# Designing a minibinder against hydrogenase maturation factor HypA

The target was HypA from an Acidobacteriota bacterium: MEPWIQEFKLHELSIVSSVLDQLDELKKQHEGAVFSKVGLRVGELAGVDVDCLRFGFEAVVKDTHWERLALEIEQVPRRQRCPACSEEFRAENWATTCPKCGETETVVVAGQELEIAYVEVEE

The starting binder had 74 residues: QQLLAEERDPGGRRRYLLTGYNLRPHPAFARLANEPRGDPAAMIRFYREVIEEEPNERMTRILRKLIERLEAAQ

Here is the predicted structure of the unmutated complex.
Amino acid sequence: MEPWIQEFKLHELSIVSSVLDQLDELKKQHEGAVFSKVGLRVGELAGVDVDCLRFGFEAVVKDTHWERLALEIEQVPRRQRCPACSEEFRAENWATTCPKCGETETVVVAGQELEIAYVEVEE
Amino acid sequence: QQLLAEERDPGGRRRYLLTGYNLRPHPAFARLANEPRGDPAAMIRFYREVIEEEPNERMTRILRKLIERLEAAQ
Repeated sequence: MEPWIQEFKLHELSIVSSVLDQLDELKKQHEGAVFSKVGLRVGELAGVDVDCLRFGFEAVVKDTHWERLALEIEQVPRRQRCPACSEEFRAENWATTCPKCGETETVVVAGQELEIAYVEVEE
Repeated sequence: QQLLAEERDPGGRRRYLLTGYNLRPHPAFARLANEPRGDPAAMIRFYREVIEEEPNERMTRILRKLIERLEAAQ
């Protein structure tokens, strides 16, 4: 198996396609703007392999009008909040128990993001 | 959708902060989760089947590039 095949997954490639489709639409709304960078927020719980996403992005933009577009990814850690005592904490691994009061049914408040956060423009 | 200029300096670039630009895969592409791995012939067959469903122009171009690379590696 060719090594690069292991680095491409259709899940991440479809996300790249969605990024570029939305940027194409945004560019129509802002004619004259030159987009130099797109910033994504990718949560720990989003089910996305960030390295696969970066690799797929580079391959998809090659030889297109987006070839010079840079990609920046902010990885957002999983955070939980305890409904019993309002403690907000960074959940690691499978630990979802409140570290302050022991409540086991805490809620996710960050880490599910999968979105375009910004675009950078040149003049 | 909301667009905000984050910062601008002389000769600098500015950022448009975006809200509501979510990237969740469309449910109609559920087949993408069932992608075969480790068998180039099965992968090529799967990609061709997805192309026949006409997912969209960009995904079709991506899938064709993948098929070409897989065929070249065989």

The site had two parts. The binder's strand 2 paired with the target's strand from Leu114 to Val121, and the following loop laid binder Leu23 against target Ile15 and Val19. The binder's helices covered the target's N-terminal region, including Trp4, Ile5, Leu10 and Leu13.

All structures and outcomes here were computed, and none was confirmed by experiment. Each design was made from, and compared with, the best so far, called the reference.

## Helix 3 and the loop after strand 2

The L66A variant was predicted to lose affinity. Leu66, in the binder's helix 3, had packed against target Trp4 and Phe8, whereas alanine only grazed Phe8. A methyl group was probably too small to cover these rings.

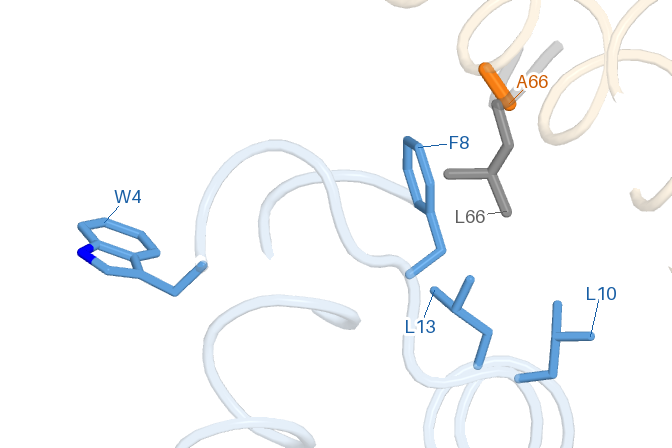
L66A beside target Trp4 and Phe8, with the old side chain gray, the new one orange and target residues blue. Each close-up shows one of several predicted models, with close polar atoms joined by dashes; the text follows the consensus of the predictions, so the two can differ.

With R24P, predicted binding stayed level. The binder's loop residue Arg24 had touched target Leu114 and hydrogen-bonded to the backbone of Gln112. Proline made no lasting contact, so those interactions seemed dispensable or offset by shifts elsewhere.

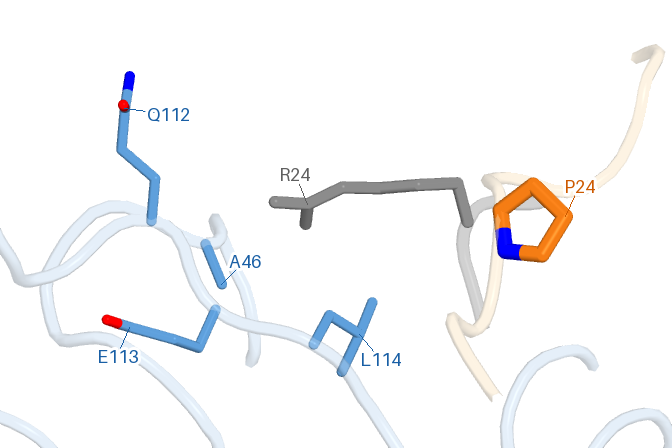
R24P with target Gln112 and Leu114.

N22R was neither a gain nor a loss in modelled binding. In the same binder loop, arginine kept the backbone hydrogen bond that Asn22 had made with target Gln22 and added no contact.

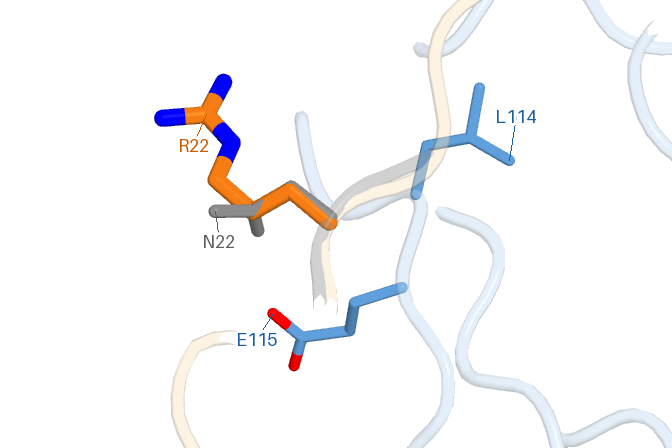
N22R near target Leu114 and Glu115.

## Across the strand and helical faces

Y16K/D39Y/M59Y was predicted to hinder binding severely. Binder Tyr16 had paired with target Val119 and packed on it and Val121, Met59 had rested on target Ser14 and Ser17, and Asp39 had only brushed target Met1. The mutant could not be placed reliably on the target. Lysine is a poor partner for valines, but no single mutation could be blamed.

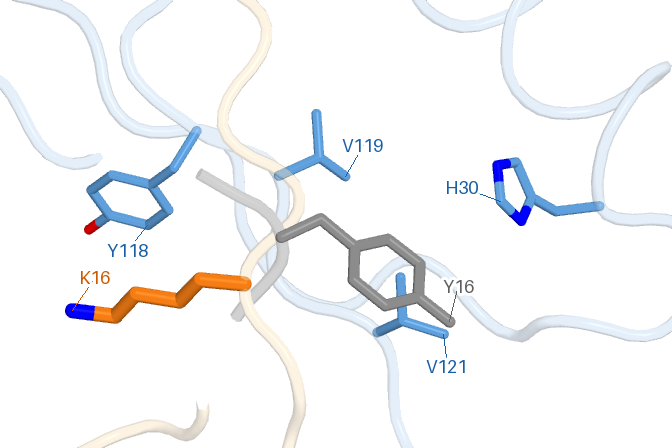
Y16K with target His30, Val119 and Val121.

The R58I variant lost predicted affinity. Isoleucine preserved this helix 3 position's packing on target Ser17 and Leu20, but not arginine's salt bridges to target Asp21 and Asp24. That acidic pair appeared to favor a positive charge.

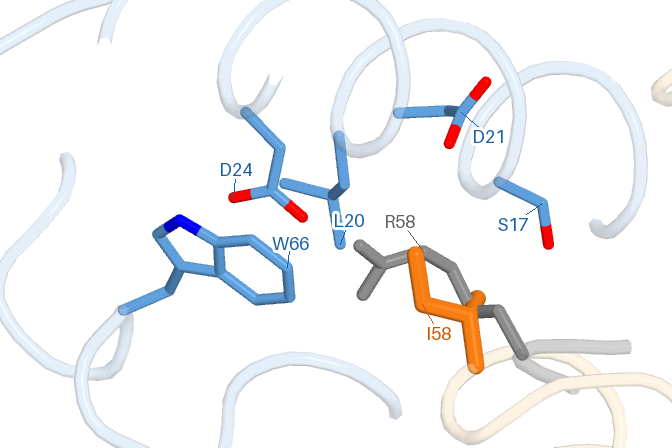
R58I facing target Ser17, Leu20, Asp21 and Asp24.

Computed binding dropped with E35N/L66F/L70F. Binder Asn35 still touched target Leu10 but lacked glutamate's hydrogen bond to its backbone. In helix 3, Phe66 met target Leu13 instead of Trp4 and Phe8, and Phe70 met target Gln6 instead of Ile5. The rings may have fitted less well than leucines, though their effect was not isolated.

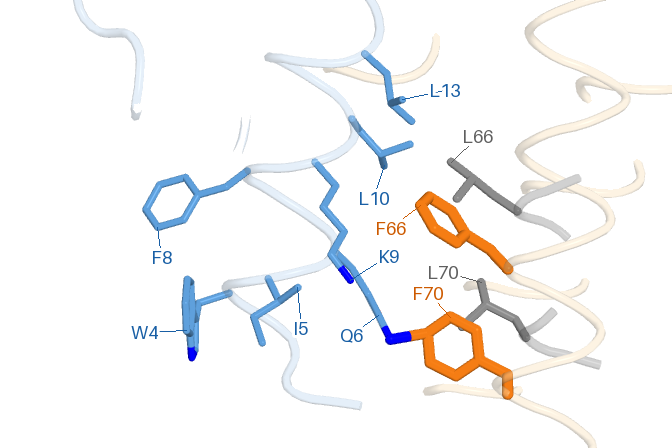
L66F/L70F among target Trp4, Ile5, Gln6, Phe8 and Leu13.

A73E was a step backward in predicted binding. Ala73, at the end of the binder's helix 3, had packed against target Glu2, and glutamate held no stable contact. Repulsion between the two acids was a plausible cause.

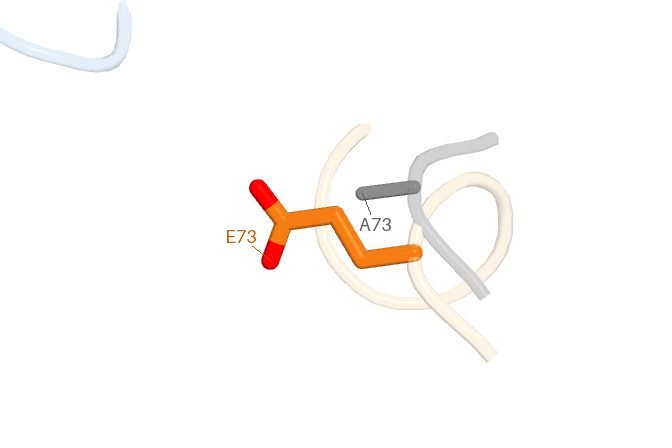
A73E, with the old binder overlaid on the new pose and no target residue near enough to draw.

L18H was binding-neutral in the model. Leu18, on the binder's strand 2, had packed on target Leu26, Ile116, Ala117 and Tyr118 and paired with the Ala117 backbone. The more polar histidine only skimmed Ala117 and Tyr118. Binder Arg13 and Arg14 rearranged their contacts, but why the loss cost so little was unclear.

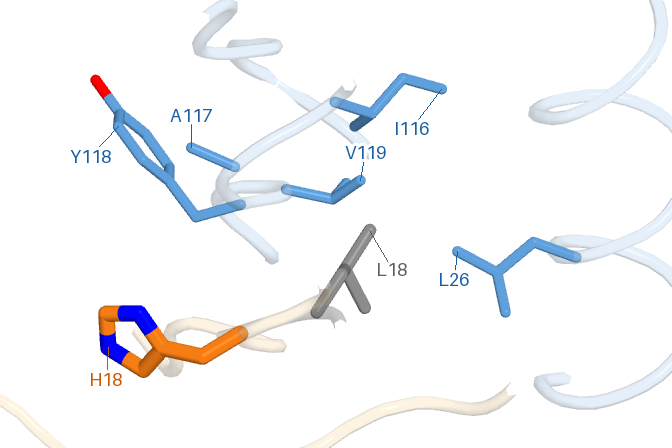
L18H with target Leu26, Ile116, Ala117 and Tyr118.

The E35R variant was predicted to keep its affinity. Arginine in this binder loop gave up the hydrogen bond to the backbone of target Leu10, but still packed on that residue and also reached Glu7. The position evidently tolerated a long side chain of either charge.

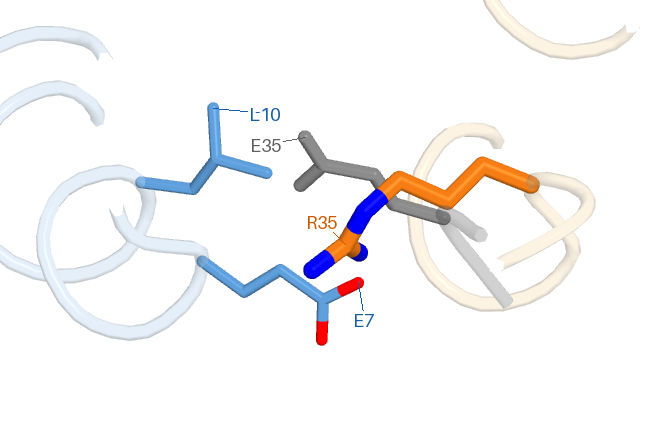
E35R near target Glu7 and Leu10, with the old binder overlaid on the new pose.

Given Y21W/R24V/R58A, modelled binding fell. Binder Trp21 kept tyrosine's contacts with target Gln22 and Ile116 and added Leu26, while Val24 exchanged target Gln112 and Leu114 for a backbone hydrogen bond with Ser18. Ala58 lost both the salt bridges and the packing on target Ser17 and Leu20. R58I made position 58 a likely contributor, without clearing the other mutations.

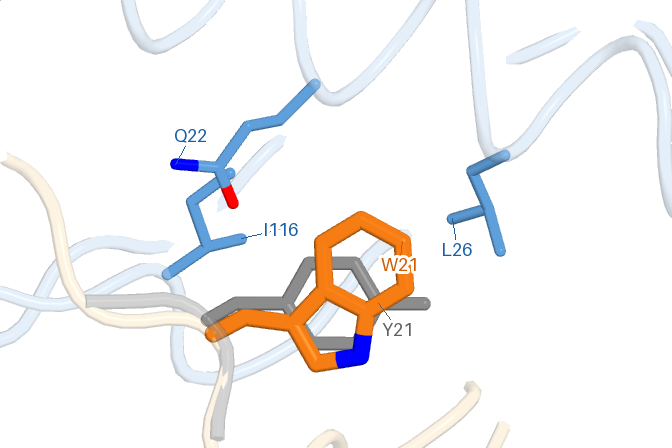
Y21W against target Gln22, Leu26 and Ile116.

## The strand pairing and its surroundings

R14L was a predicted improvement and became the reference. On the binder's strand 2, leucine retained the backbone pairing and packing with target Val121, and replaced arginine's salt bridge to target Glu123 with simple packing. An exposed salt bridge often contributes little, and a nonpolar neighbor may have suited the valine better.

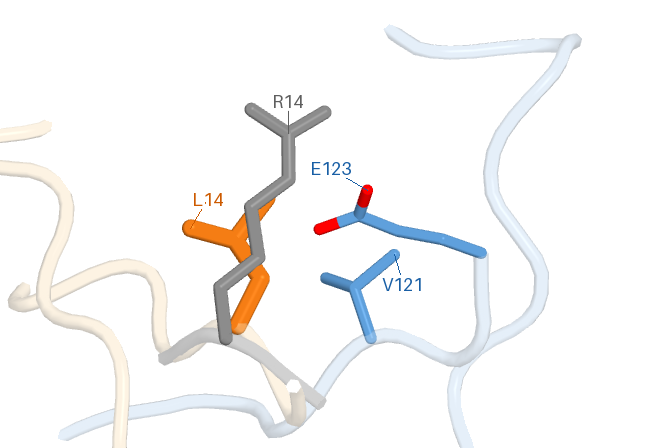
R14L beside target Val121 and Glu123.

L14R/Y21E/L23I was predicted to hinder binding greatly. The binder's restored Arg14 did not recover its salt bridge. Glu21 lost tyrosine's packing and backbone pairing with target Ile116, and lay near the like-charged target Glu115. Ile23 kept its pairing with target Leu114 but lost Ile15, Ser18 and Leu40. Undoing R14L and removing the ring were plausible costs, but their shares were unknown.

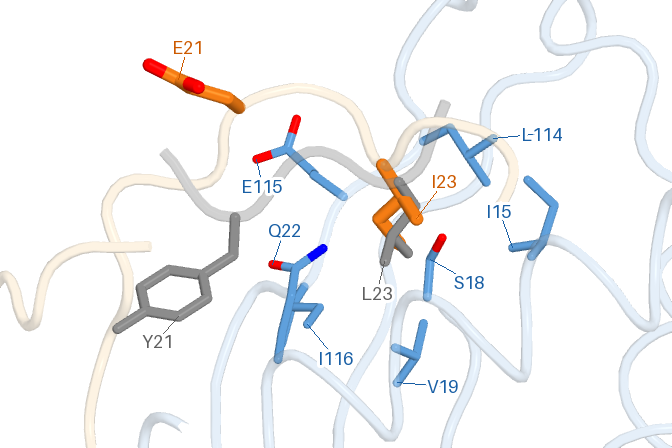
Y21E/L23I with target Ile15, Val19, Leu114, Glu115 and Ile116.

The L70Y variant was expected to lose affinity. In the reference, this helix 3 leucine packed on target Trp4 and Ile5, while tyrosine touched only Ile5. The rigid ring with its polar hydroxyl probably matched this surface less well.

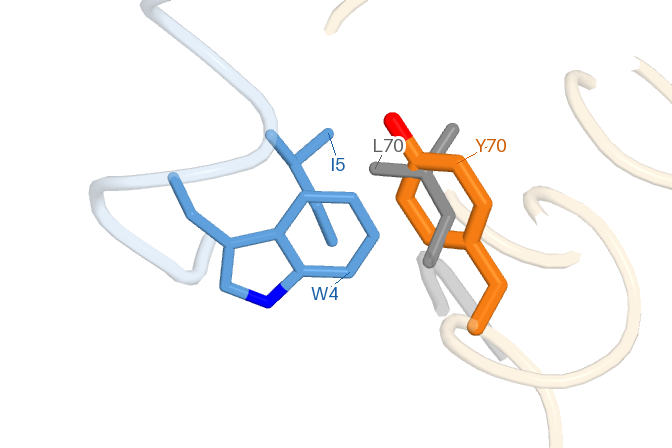
L70Y next to target Trp4 and Ile5.

With L14V/L18F/L23I, predicted binding rose, and this design became the reference. Binder Phe18 kept leucine's contacts and added target Ile116 and Val119. Val14 remained paired with target Val121 but no longer packed on it. Ile23 held target Ile15, Val19, Leu40 and Leu114 while releasing Ser18 and Ile116. The broader coverage by phenylalanine might have explained the gain, but no design isolated it.

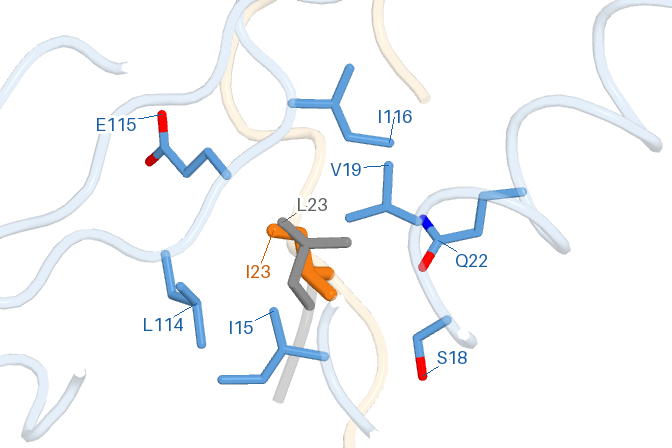
L23I among target Ile15, Val19, Leu114 and Ile116.

M59I was neither better nor worse than the reference in computed binding. Methionine in the binder's helix 3 had packed on target Ser14 and Ser17, and isoleucine scarcely reached Ser17. Covering these small polar residues apparently mattered little.

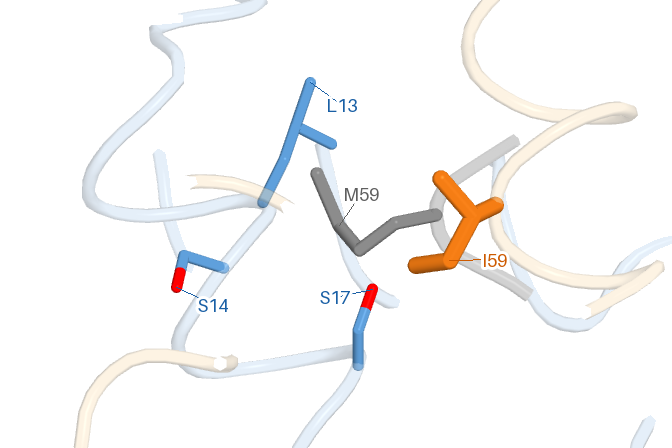
M59I near target Leu13, Ser14 and Ser17.

I23M was predicted to hinder binding sharply. Methionine kept all of this binder loop position's contacts and even added target Ile116, so its own contacts did not explain the result. Nearby, binder Phe18 lost target Ile116 and binder Arg24 lost target Gln22. The longer, more flexible side chain may have unsettled the loop.

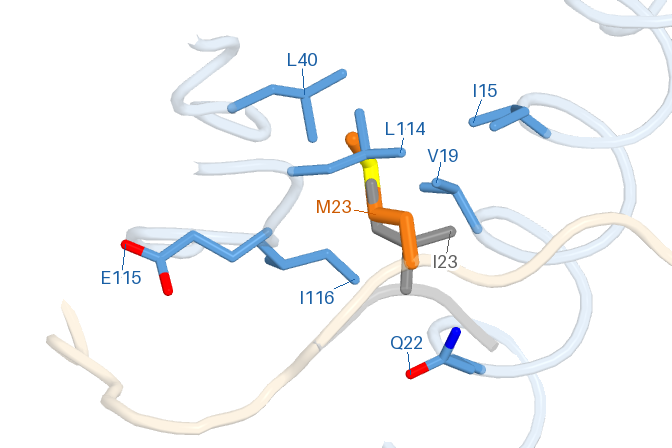
I23M among target Ile15, Val19, Leu40, Leu114 and Ile116.

The V14L variant gained predicted affinity and became the reference. With the backbone pairing unchanged, the binder's leucine packed on target Val121, where valine had packed on Glu123. As with R14L, leucine against Val121 was favored, probably because it combined nonpolar character with enough reach.

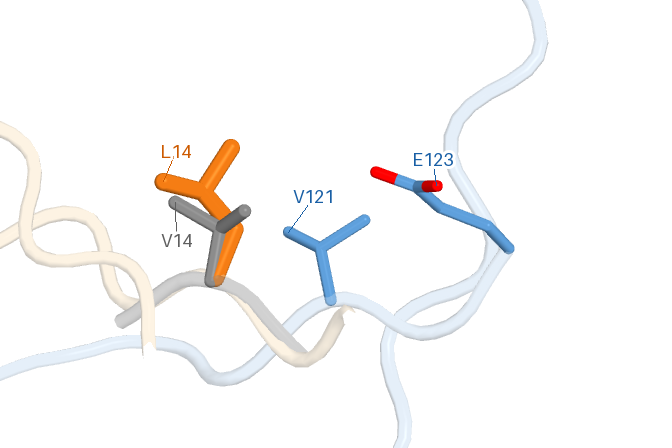
V14L beside target Val121 and Glu123.

When N22R was made on this reference, predicted binding dropped steeply. The backbone hydrogen bond with target Gln22 persisted, but binder Tyr16, Tyr21 and Ala33 lost their packing on target Val119, Leu26 and His11, respectively. How arginine caused this was unclear. The same mutation had been neutral in the starting binder, so its effect seemed to depend on the surrounding sequence.

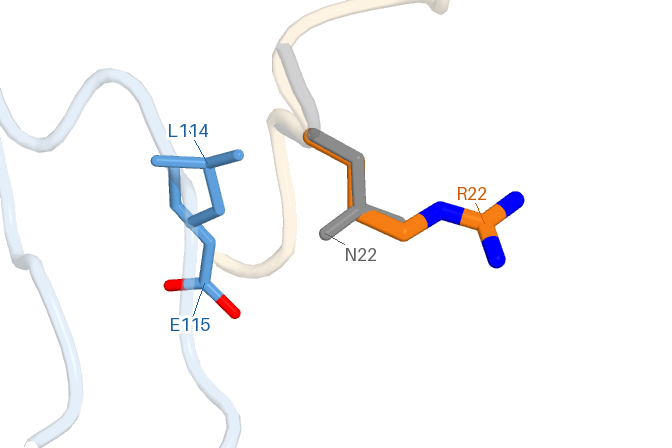
N22R with target Leu114 and Glu115.

## The whole interface

The best design carried R14L/L18F/L23I. It had a confidently modelled interface and was predicted to bind far better than the starting binder.

Its sequence was: QQLLAEERDPGGRLRYLFTGYNIRPHPAFARLANEPRGDPAAMIRFYREVIEEEPNERMTRILRKLIERLEAAQ

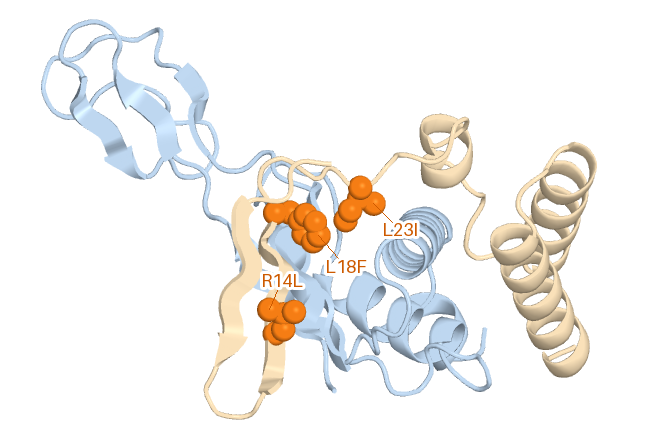
The final complex, with the target pale blue, the binder pale orange and the side chains that differ from the start as orange spheres.

The predictions favored a binder that paired its backbone with the target strand from Leu114 to Val121 and covered the adjoining surface with nonpolar side chains. Leucine at binder position 14, facing target Val121, outperformed both arginine and valine. The best design also had aromatic residues at 16, 18 and 21, although their separate contributions were untested and histidine had been tolerated at 18. Isoleucine at 23 sat against target Ile15, Val19 and Leu40.

On the helical face, the predictions favored binder Arg58 opposite target Asp21 and Asp24, leucines at 66 and 70 over the target's hydrophobic N-terminal region, and alanine over glutamate at 73. Binder positions 24, 35 and 59 each accepted a substitution with little predicted effect.

The changes to avoid were methionine at 23, arginine at 22 in the improved binder, removal of the charge at 58, alanine at 66, tyrosine at 70 and glutamate at 73. Charged replacements for Tyr16 or Tyr21 also warranted caution, though they appeared only alongside other mutations.